Engineer: The target is a protein adenylyltransferase from Methanobacteriaceae, or possibly one domain of it: MESITSILNQEKIIFAYLHGSFLKENFRDIDLAIYLEKKLDKKEALHLEFEIESELENAIHFPVDVRILNHSPLSFRYNVFKEGTLLFSKDELTRSDFISLTMVMYHDFNFYRKRYMKEALGLEI

The starting nanobody is: QVQLVESGGGSAQPGGSLRLSCAVSGSTLTPYSLGWFRQAPGKQRELVARIANEGGLTNYADSVKGRFTISRDNGWNTVYLQSNSLKPEDSAVYYCNVKIKDYDDYPSYHYWGQGTQVTVSS

Predicted structure:
């Protein structure tokens, strides 16, 4: 337990969740979701995910899957926050804002979601 | 639908070599990563090596660095583990693993082979 948190407690990671099959006795891997201080492009993100998975797998000797929350699909983000377990957070305001945005976007599908996308992100749907 | 079949296991003398292969079948997306884990009797399964699709990045357990080399074919149909300078401590069942990430949907998919025995005599 200490080793997972220690490895994840890097300057660039603002908060992390344990999720997925964590609650089952026969889980096949450890699923982690991380939120980063800075945006990464896709190539950088895949590289970072592999590096963190590698460091964790070396330390705990069990398969690890890491996903970056910043640009993850909405359904994934929702499920992490609904069913996941917070491991740590360095900035509770950022976490709370991101959760709130995720919940609003996930639950309000019709008028509110279209209006928010247009006004907040400059997108026409 | 995805099936993994390991081969190349067997017995070796200390200092010898074995080349493990894992045949990946089933019509699926290109893997995110391919890897090898091993489990000795009475011990937890441990990572041996993993190779990523992106950039050809590799990861090796400290216990095998410099002795083992992971590789794969261009079609991602076969992953190999070249196991040199074998030690009795390397005796274990070796399992092939394939990870497929679908960033559009959750969850990730993980596939495991049945395992192949490696025995290094003392």
């Amino acid at each position: 337990m200490e080793s997972i948190t220690s490895i994840l407690n890097q300057e660039k990671i603002i908060f992390a969740y344990l999720h997925g099959s964590f609650l089952k006795e026969n889980f096949r891997d450890i699923d982690l979701a991380i939120y980063l201080e800075k945006k990464l492009d896709k190539k950088e993100a895949l590289h970072l995910e592999f590096e963190i998975e590698s460091e964790l797998e070396n330390a705990i000797h069990f398969p690890v899957d890491v996903r970056i929350l910043n640009h993850s699909p909405l359904s994934f983000r929702y499920n992490v926050f609904k069913e996941g377990t917070l491991l740590f957070s360095k900035d509770e305001l950022t976490r709370s804002d991101f959760i709130s945005l995720t919940m609003v976007m996930y639950h309000d599908f019709n008028f509110y979601r279209k209006r928010y996308m247009k006004e907040a992100l400059g997108l026409e749907i | 639908q995805v099936q993994l079949v390991e081969s190349g296991g067997g017995s070796a003398q200390p200092g010898g070599s074995l080349r493990l292969s894992c045949a990946v079948s089933g019509s699926t997306l290109t893997p995110y990563s391919l890897g090898w884990f091993r489990q000795a009797p009475g011990k937890q399964r441990e990572l041996v090596a993993r190779i990523a699709n992106e950039g050809g990045l590799t990861n090796y357990a400290d216990s095998v660095k410099g002795r083992f080399t992971i590789s794969r074919d261009n079609g991602w149909n076969t992953v190999y583990l070249q196991s040199n300078s074998l030690k009795p401590e390397d005796s274990a069942v070796y399992y092939c693993n394939v990870k497929i990430k679908d960033y559009d949907d959750y969850p990730s998919y993980h596939y495991w082979g049945q395992g192949t025995q490696v025995t290094v005599s003392s």

Where does it sit?

Analyst: Across a target helix bearing Phe50 and several glutamates, a strand from Val64 to Ile68, and nearby loops. Numbering is sequential along each chain, not an antibody scheme. Every structure and outcome here is computed, not measured in a lab.

Engineer: Would ordering Leu34Met give me a better binder?

Analyst: No, the prediction is an equivalent binder. Neither side chain at this CDR1 position keeps in contact with the target. The parent sequence, meaning the best design so far, stays unchanged.

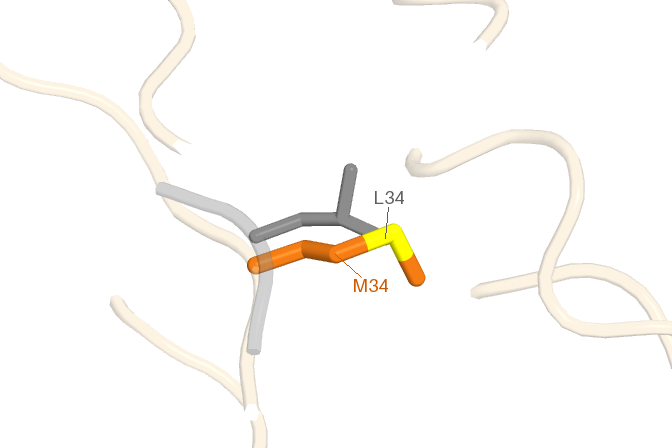
Leu34Met is shown with the old side chain gray and the new one orange; target residues, blue in these close-ups, are too distant to appear here. Dashes in these pictures mark polar contacts in a single prediction; the text follows the consensus of the predictions, so the two can differ.

Engineer: Do Arg50Gly and Lys101Pro together favour or disfavour binding?

Analyst: They strongly disfavour predicted binding. In the parent sequence, CDR2's Arg50 rests on target Phe50 and pairs with Glu57, while CDR3's Lys101 forms salt bridges with target Glu49, Glu53 and Asp65. The candidate has no reliable placement, and the blame can't be divided.

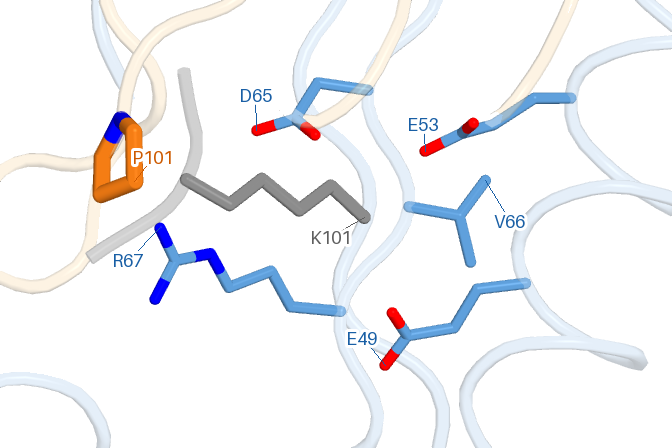
Lys101Pro is overlaid on the parent sequence's pose, beside target Glu49, Glu53, Asp65, Val66 and Arg67.

Engineer: Does Lys101Thr alone improve binding, or is it a liability?

Analyst: It's a large predicted liability. Threonine gives up those salt bridges and a hydrogen bond to the target's Val66 backbone, and only grazes Arg67. Binder Tyr32 also loses target Glu53. This acidic patch appears to need lysine's reach and charge.

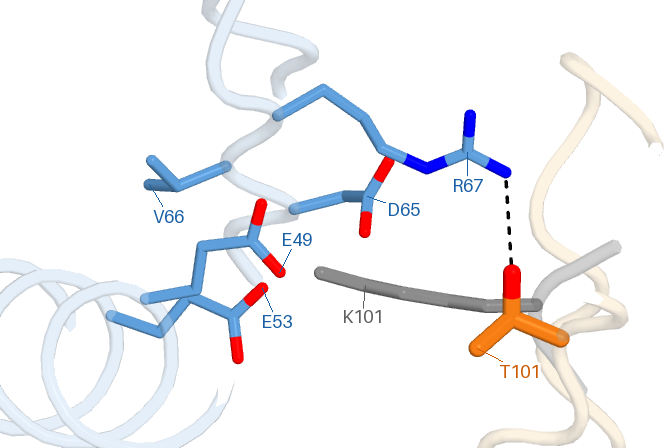
Lys101Thr is shown with target Glu49, Glu53, Asp65, Val66 and Arg67.

Engineer: Does Ile51Val with His110Phe raise binding?

Analyst: It does in the prediction, and both edits enter the parent sequence. Position 51 in CDR2 just brushes target Phe50 either way. In CDR3, Phe110 loses histidine's hydrogen bond to target Asp29 but lies against both Asp29 and Asp65, while binder Asp105 gains a backbone hydrogen bond to target Arg67. Broader packing may help, though neither edit is isolated.

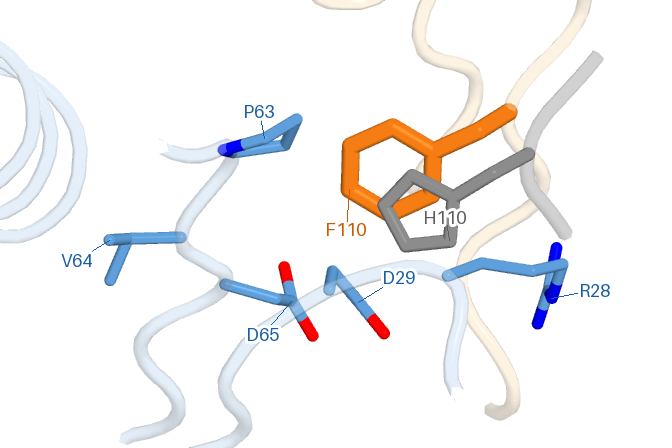
His110Phe is shown with target Arg28, Asp29, Pro63, Val64 and Asp65.

Engineer: Should I worry that Gly55Phe with Lys99Glu might wreck binding?

Analyst: Yes, binding is predicted to worsen greatly. Phe55 in CDR2 gains contact with target Lys43 and His47. In CDR3, however, Lys99 pairs with target Glu53 and Asp65, and glutamate puts a negative charge beside them. Repulsion is the likely cause, although Phe55 could contribute.

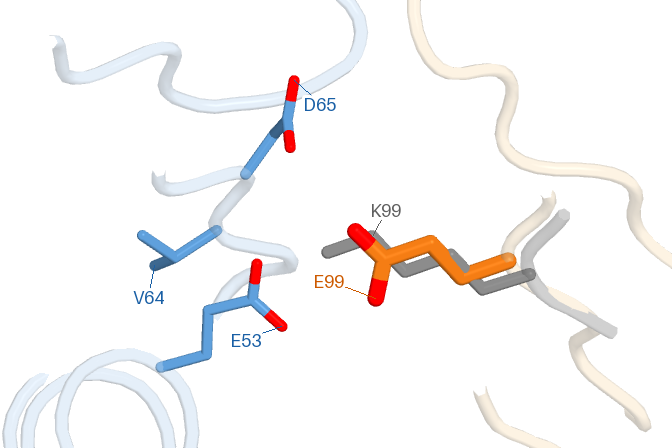
Lys99Glu is shown with target Glu53, Val64 and Asp65.

Engineer: Would Gly55Asp give me a better binder?

Analyst: No, it's modelled as equivalent. Aspartate hydrogen-bonds to target His47, where glycine has no lasting contact. An exposed bond like this may gain little over bonding to water.

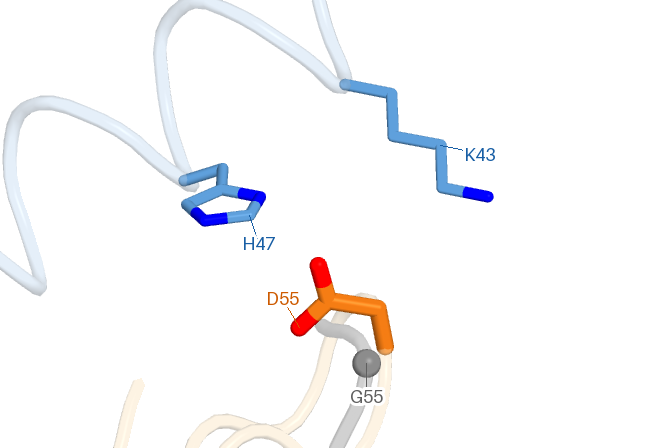
Gly55Asp is shown with target Lys43 and His47.

Engineer: Does Ser108Asp favour or disfavour binding?

Analyst: It's predicted to do neither. CDR3's Ser108 hydrogen-bonds to target Asp65 and Arg67. Aspartate makes a salt bridge with Arg67 but sits close to Asp65, so attraction and repulsion may cancel.

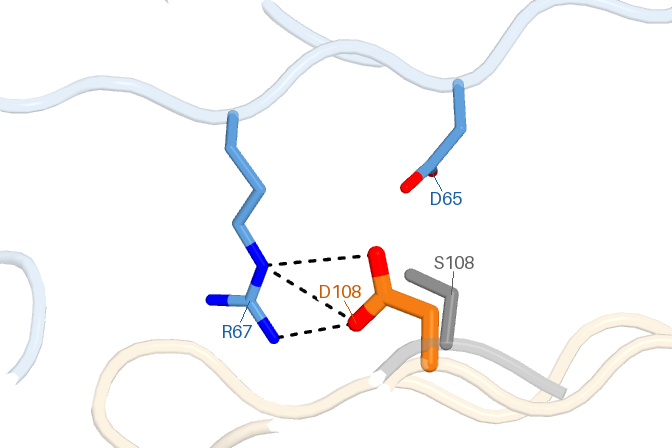
Ser108Asp is shown with target Asp65 and Arg67.

Engineer: Is Tyr103Arg an improvement or a liability?

Analyst: Neither; it's computed to be neutral. CDR3's Tyr103 lies against target Lys42, Ala45 and His71, whereas arginine settles on Leu46. The ring's contacts seem replaceable.

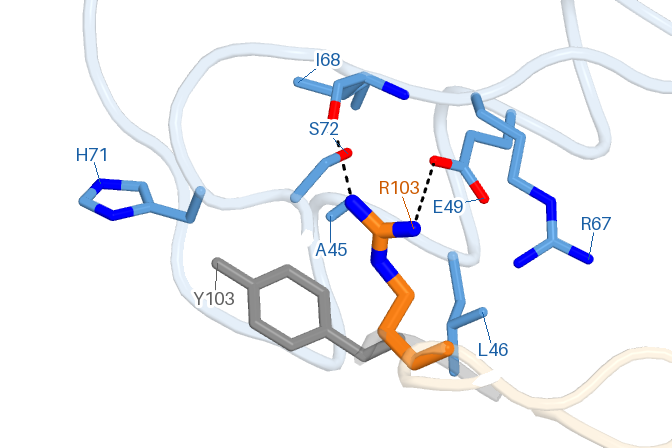
Tyr103Arg is shown with target residues including Ala45, Leu46 and His71.

Engineer: Does Tyr103Trp raise binding?

Analyst: It doesn't; predicted binding is flat. The larger ring keeps tyrosine's partners and adds target Asp41 and Leu46, while binder Tyr32 stops packing against target Glu53. Covering more surface here brings no apparent net benefit.

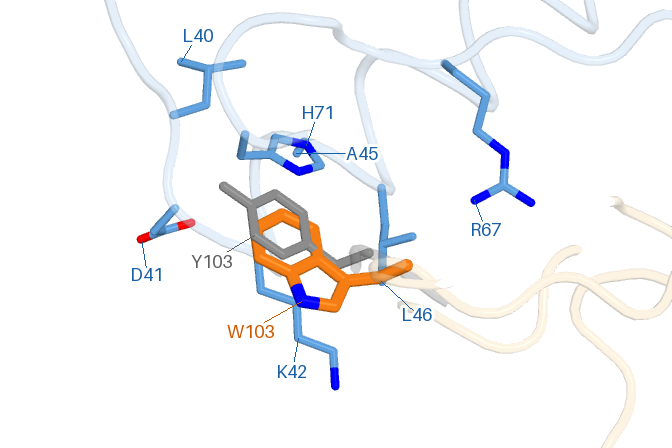
Tyr103Trp is shown with target residues including Asp41, Lys42, Ala45, Leu46 and His71.

Engineer: Should I worry about Ser33Asp?

Analyst: Yes, binding is predicted to fall sharply. CDR1's Ser33 only skims target Phe50, but aspartate brings a negative charge close to target Glu53, and binder Tyr32 loses its packing there. Charge repulsion probably explains why so lightly engaged a position matters.

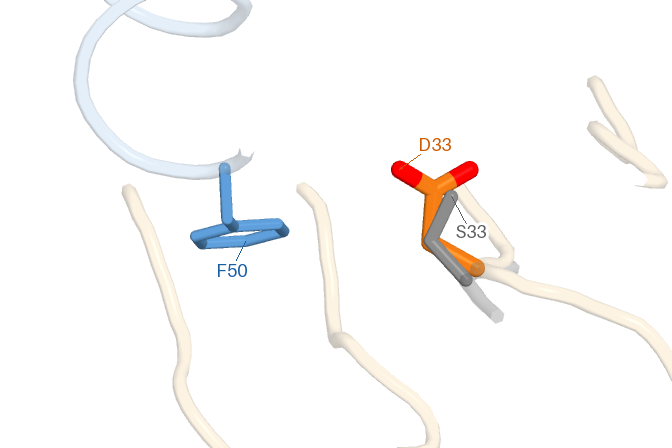
Ser33Asp is shown with target Phe50.

Engineer: Would ordering Asp105Tyr get me a better binder?

Analyst: No, an equivalent one is expected. This CDR3 residue hydrogen-bonds to target Arg67 through its backbone, which tyrosine does too, so the side chain seems to matter little.

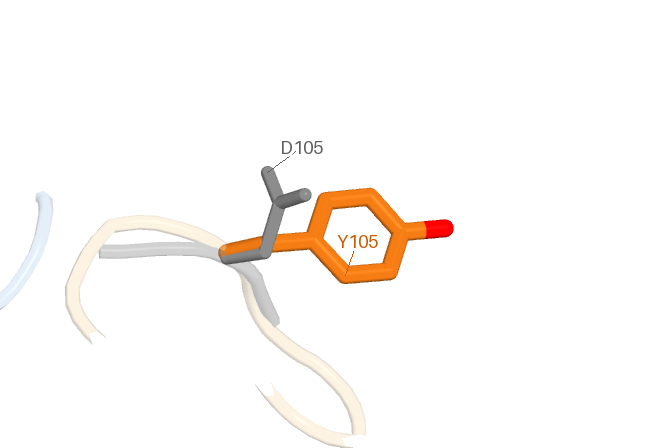
Asp105Tyr is shown with no target residue close enough to draw.

Engineer: Does Leu57Tyr favour or disfavour binding?

Analyst: It does neither in the prediction. Both side chains at this CDR2 position rest against target His47 and Phe50, suggesting that leucine already supplies the useful packing.

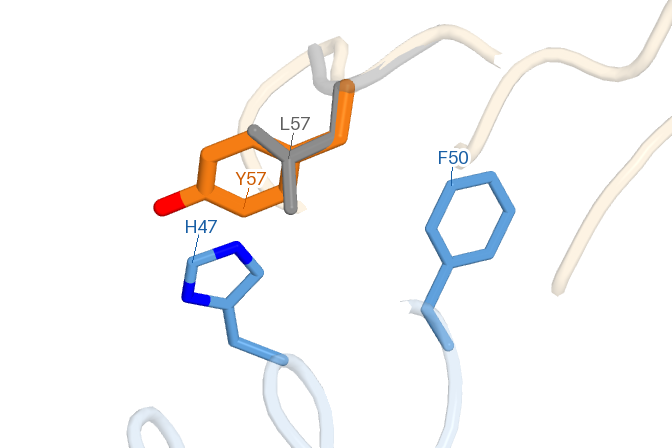
Leu57Tyr is shown with target His47 and Phe50.

Engineer: Does Pro107Asp improve binding, or is it a liability?

Analyst: It improves predicted binding and joins the parent sequence. CDR3's Pro107 hardly reaches target Arg67, whereas Asp107 hydrogen-bonds to it through the backbone. Framework Leu47 also gains contacts with target Asn58 and His61, though binder Tyr103 loses some packing. Removing proline's constraint may let the loop settle better, so the charge needn't be the cause.

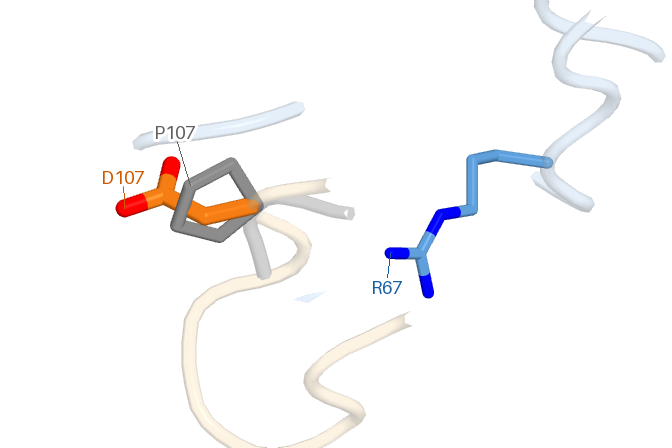
Pro107Asp is shown with target Arg67.

Engineer: Does Ser33Lys with Tyr103Trp raise binding?

Analyst: It doesn't; modelled binding stays level. Lys33 keeps contact with target Phe50, adding salt bridges to Glu53 and Glu57 and a hydrogen bond to Val64's backbone. But Trp103 loses tyrosine's current contacts with target Leu46 and Glu49, and binder Tyr32 loses hydrogen bonds to the helix backbone. Gains and losses may offset each other.

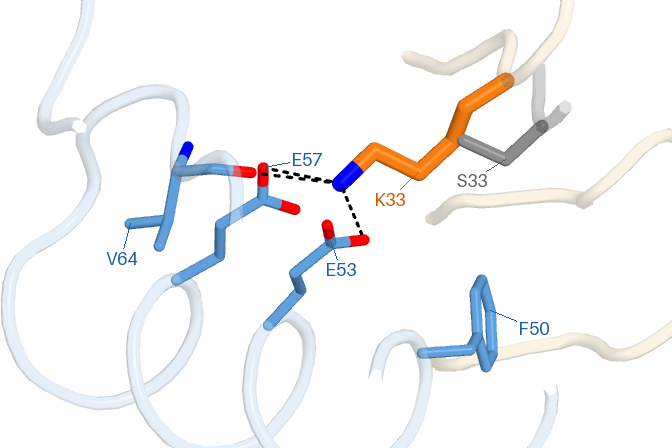
Ser33Lys is shown with target Phe50, Glu53, Glu57 and Val64.

Engineer: Should I worry about Leu57Asn with Ser108Leu?

Analyst: Yes, binding is predicted to worsen. Asn57 still touches target Phe50 and swaps packing against His47 for a hydrogen bond. Leu108 leans on target Asp65 but can't make serine's hydrogen bonds to Asp65 and Arg67. A greasy side chain may suit that charged pair poorly, but either edit could be responsible.

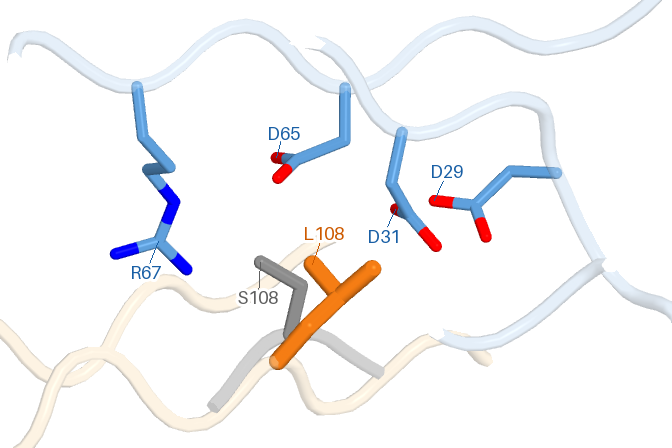
Ser108Leu is shown with target Asp29, Asp31, Asp65 and Arg67.

Engineer: Would Lys99Leu give me a better binder than I have now?

Analyst: Yes, a better one is predicted, and the edit is kept. Lys99 now pairs with target Glu53 and Glu57 and hydrogen-bonds to Val64's backbone, while leucine only brushes Glu53, Val64 and Asp65. Elsewhere, binder Phe110 gains packing against target Val64, and binder Asn59 regains a hydrogen bond to target Ser54's backbone. The contacts don't fully explain the gain; perhaps stripping water from lysine costs more than its salt bridges repay.

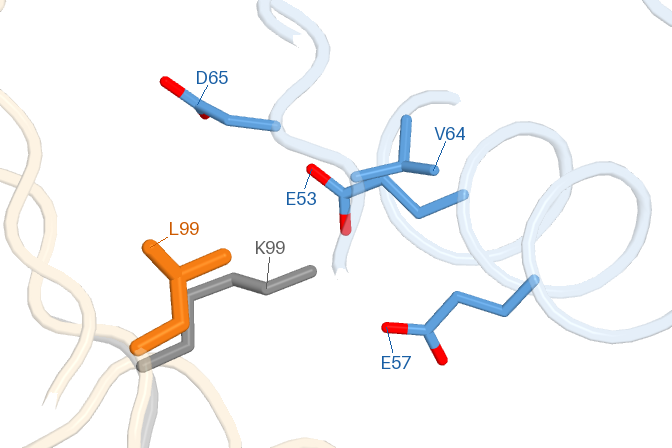
Lys99Leu is shown with target Glu53, Glu57, Val64 and Asp65.

Engineer: Does Tyr103Asp favour or disfavour binding?

Analyst: Neither, by prediction. It trades packing against target Leu46 and a hydrogen bond to Glu49 for salt bridges with Lys42 and Arg67, apparently an even exchange.

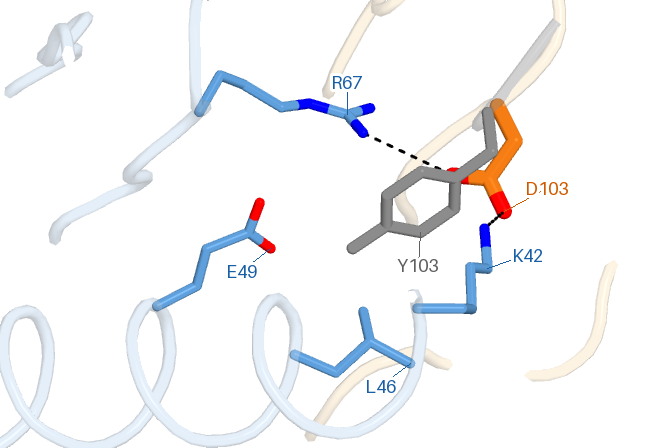
Tyr103Asp is shown with target Lys42, Leu46, Glu49 and Arg67.

Engineer: Which design comes out best overall?

Analyst: The one carrying Ile51Val, Lys99Leu, Pro107Asp and His110Phe. Its interface is confidently modelled, and it's predicted to bind far better than the start: QVQLVESGGGSAQPGGSLRLSCAVSGSTLTPYSLGWFRQAPGKQRELVARVANEGGLTNYADSVKGRFTISRDNGWNTVYLQSNSLKPEDSAVYYCNVLIKDYDDYDSYFYWGQGTQVTVSS

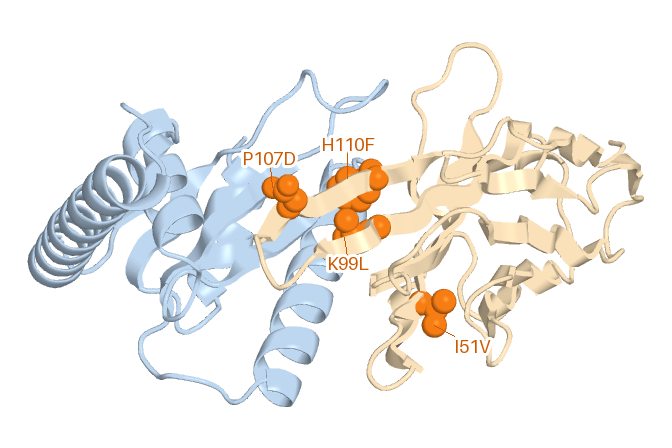
The final complex shows the target in pale blue and the binder in pale orange, with side chains that differ from the start as orange spheres.

Engineer: What does this target want from a binder?

Analyst: The predictions favour a long, positive side chain at binder position 101, where lysine meets target Glu49, Glu53 and Asp65. Around it, binder Tyr32, Arg50, Leu57 and Asn59 cover the helix near target Phe50, while framework Phe37 and Trp112 rest on target Pro63, though most of these are never varied alone.

In CDR3, they favour leucine over lysine at 99 and aspartate over proline at 107, whose backbone then engages target Arg67. Phenylalanine at 110 and a small polar residue at 108 also look suitable, with the caution that both preferences rest on paired edits. Binder positions 103 and 105 tolerate very different side chains, so extra contacts alone promise little.

The predictions argue against losing Lys101, or placing an acid near target Glu53 from binder position 33 and probably 99.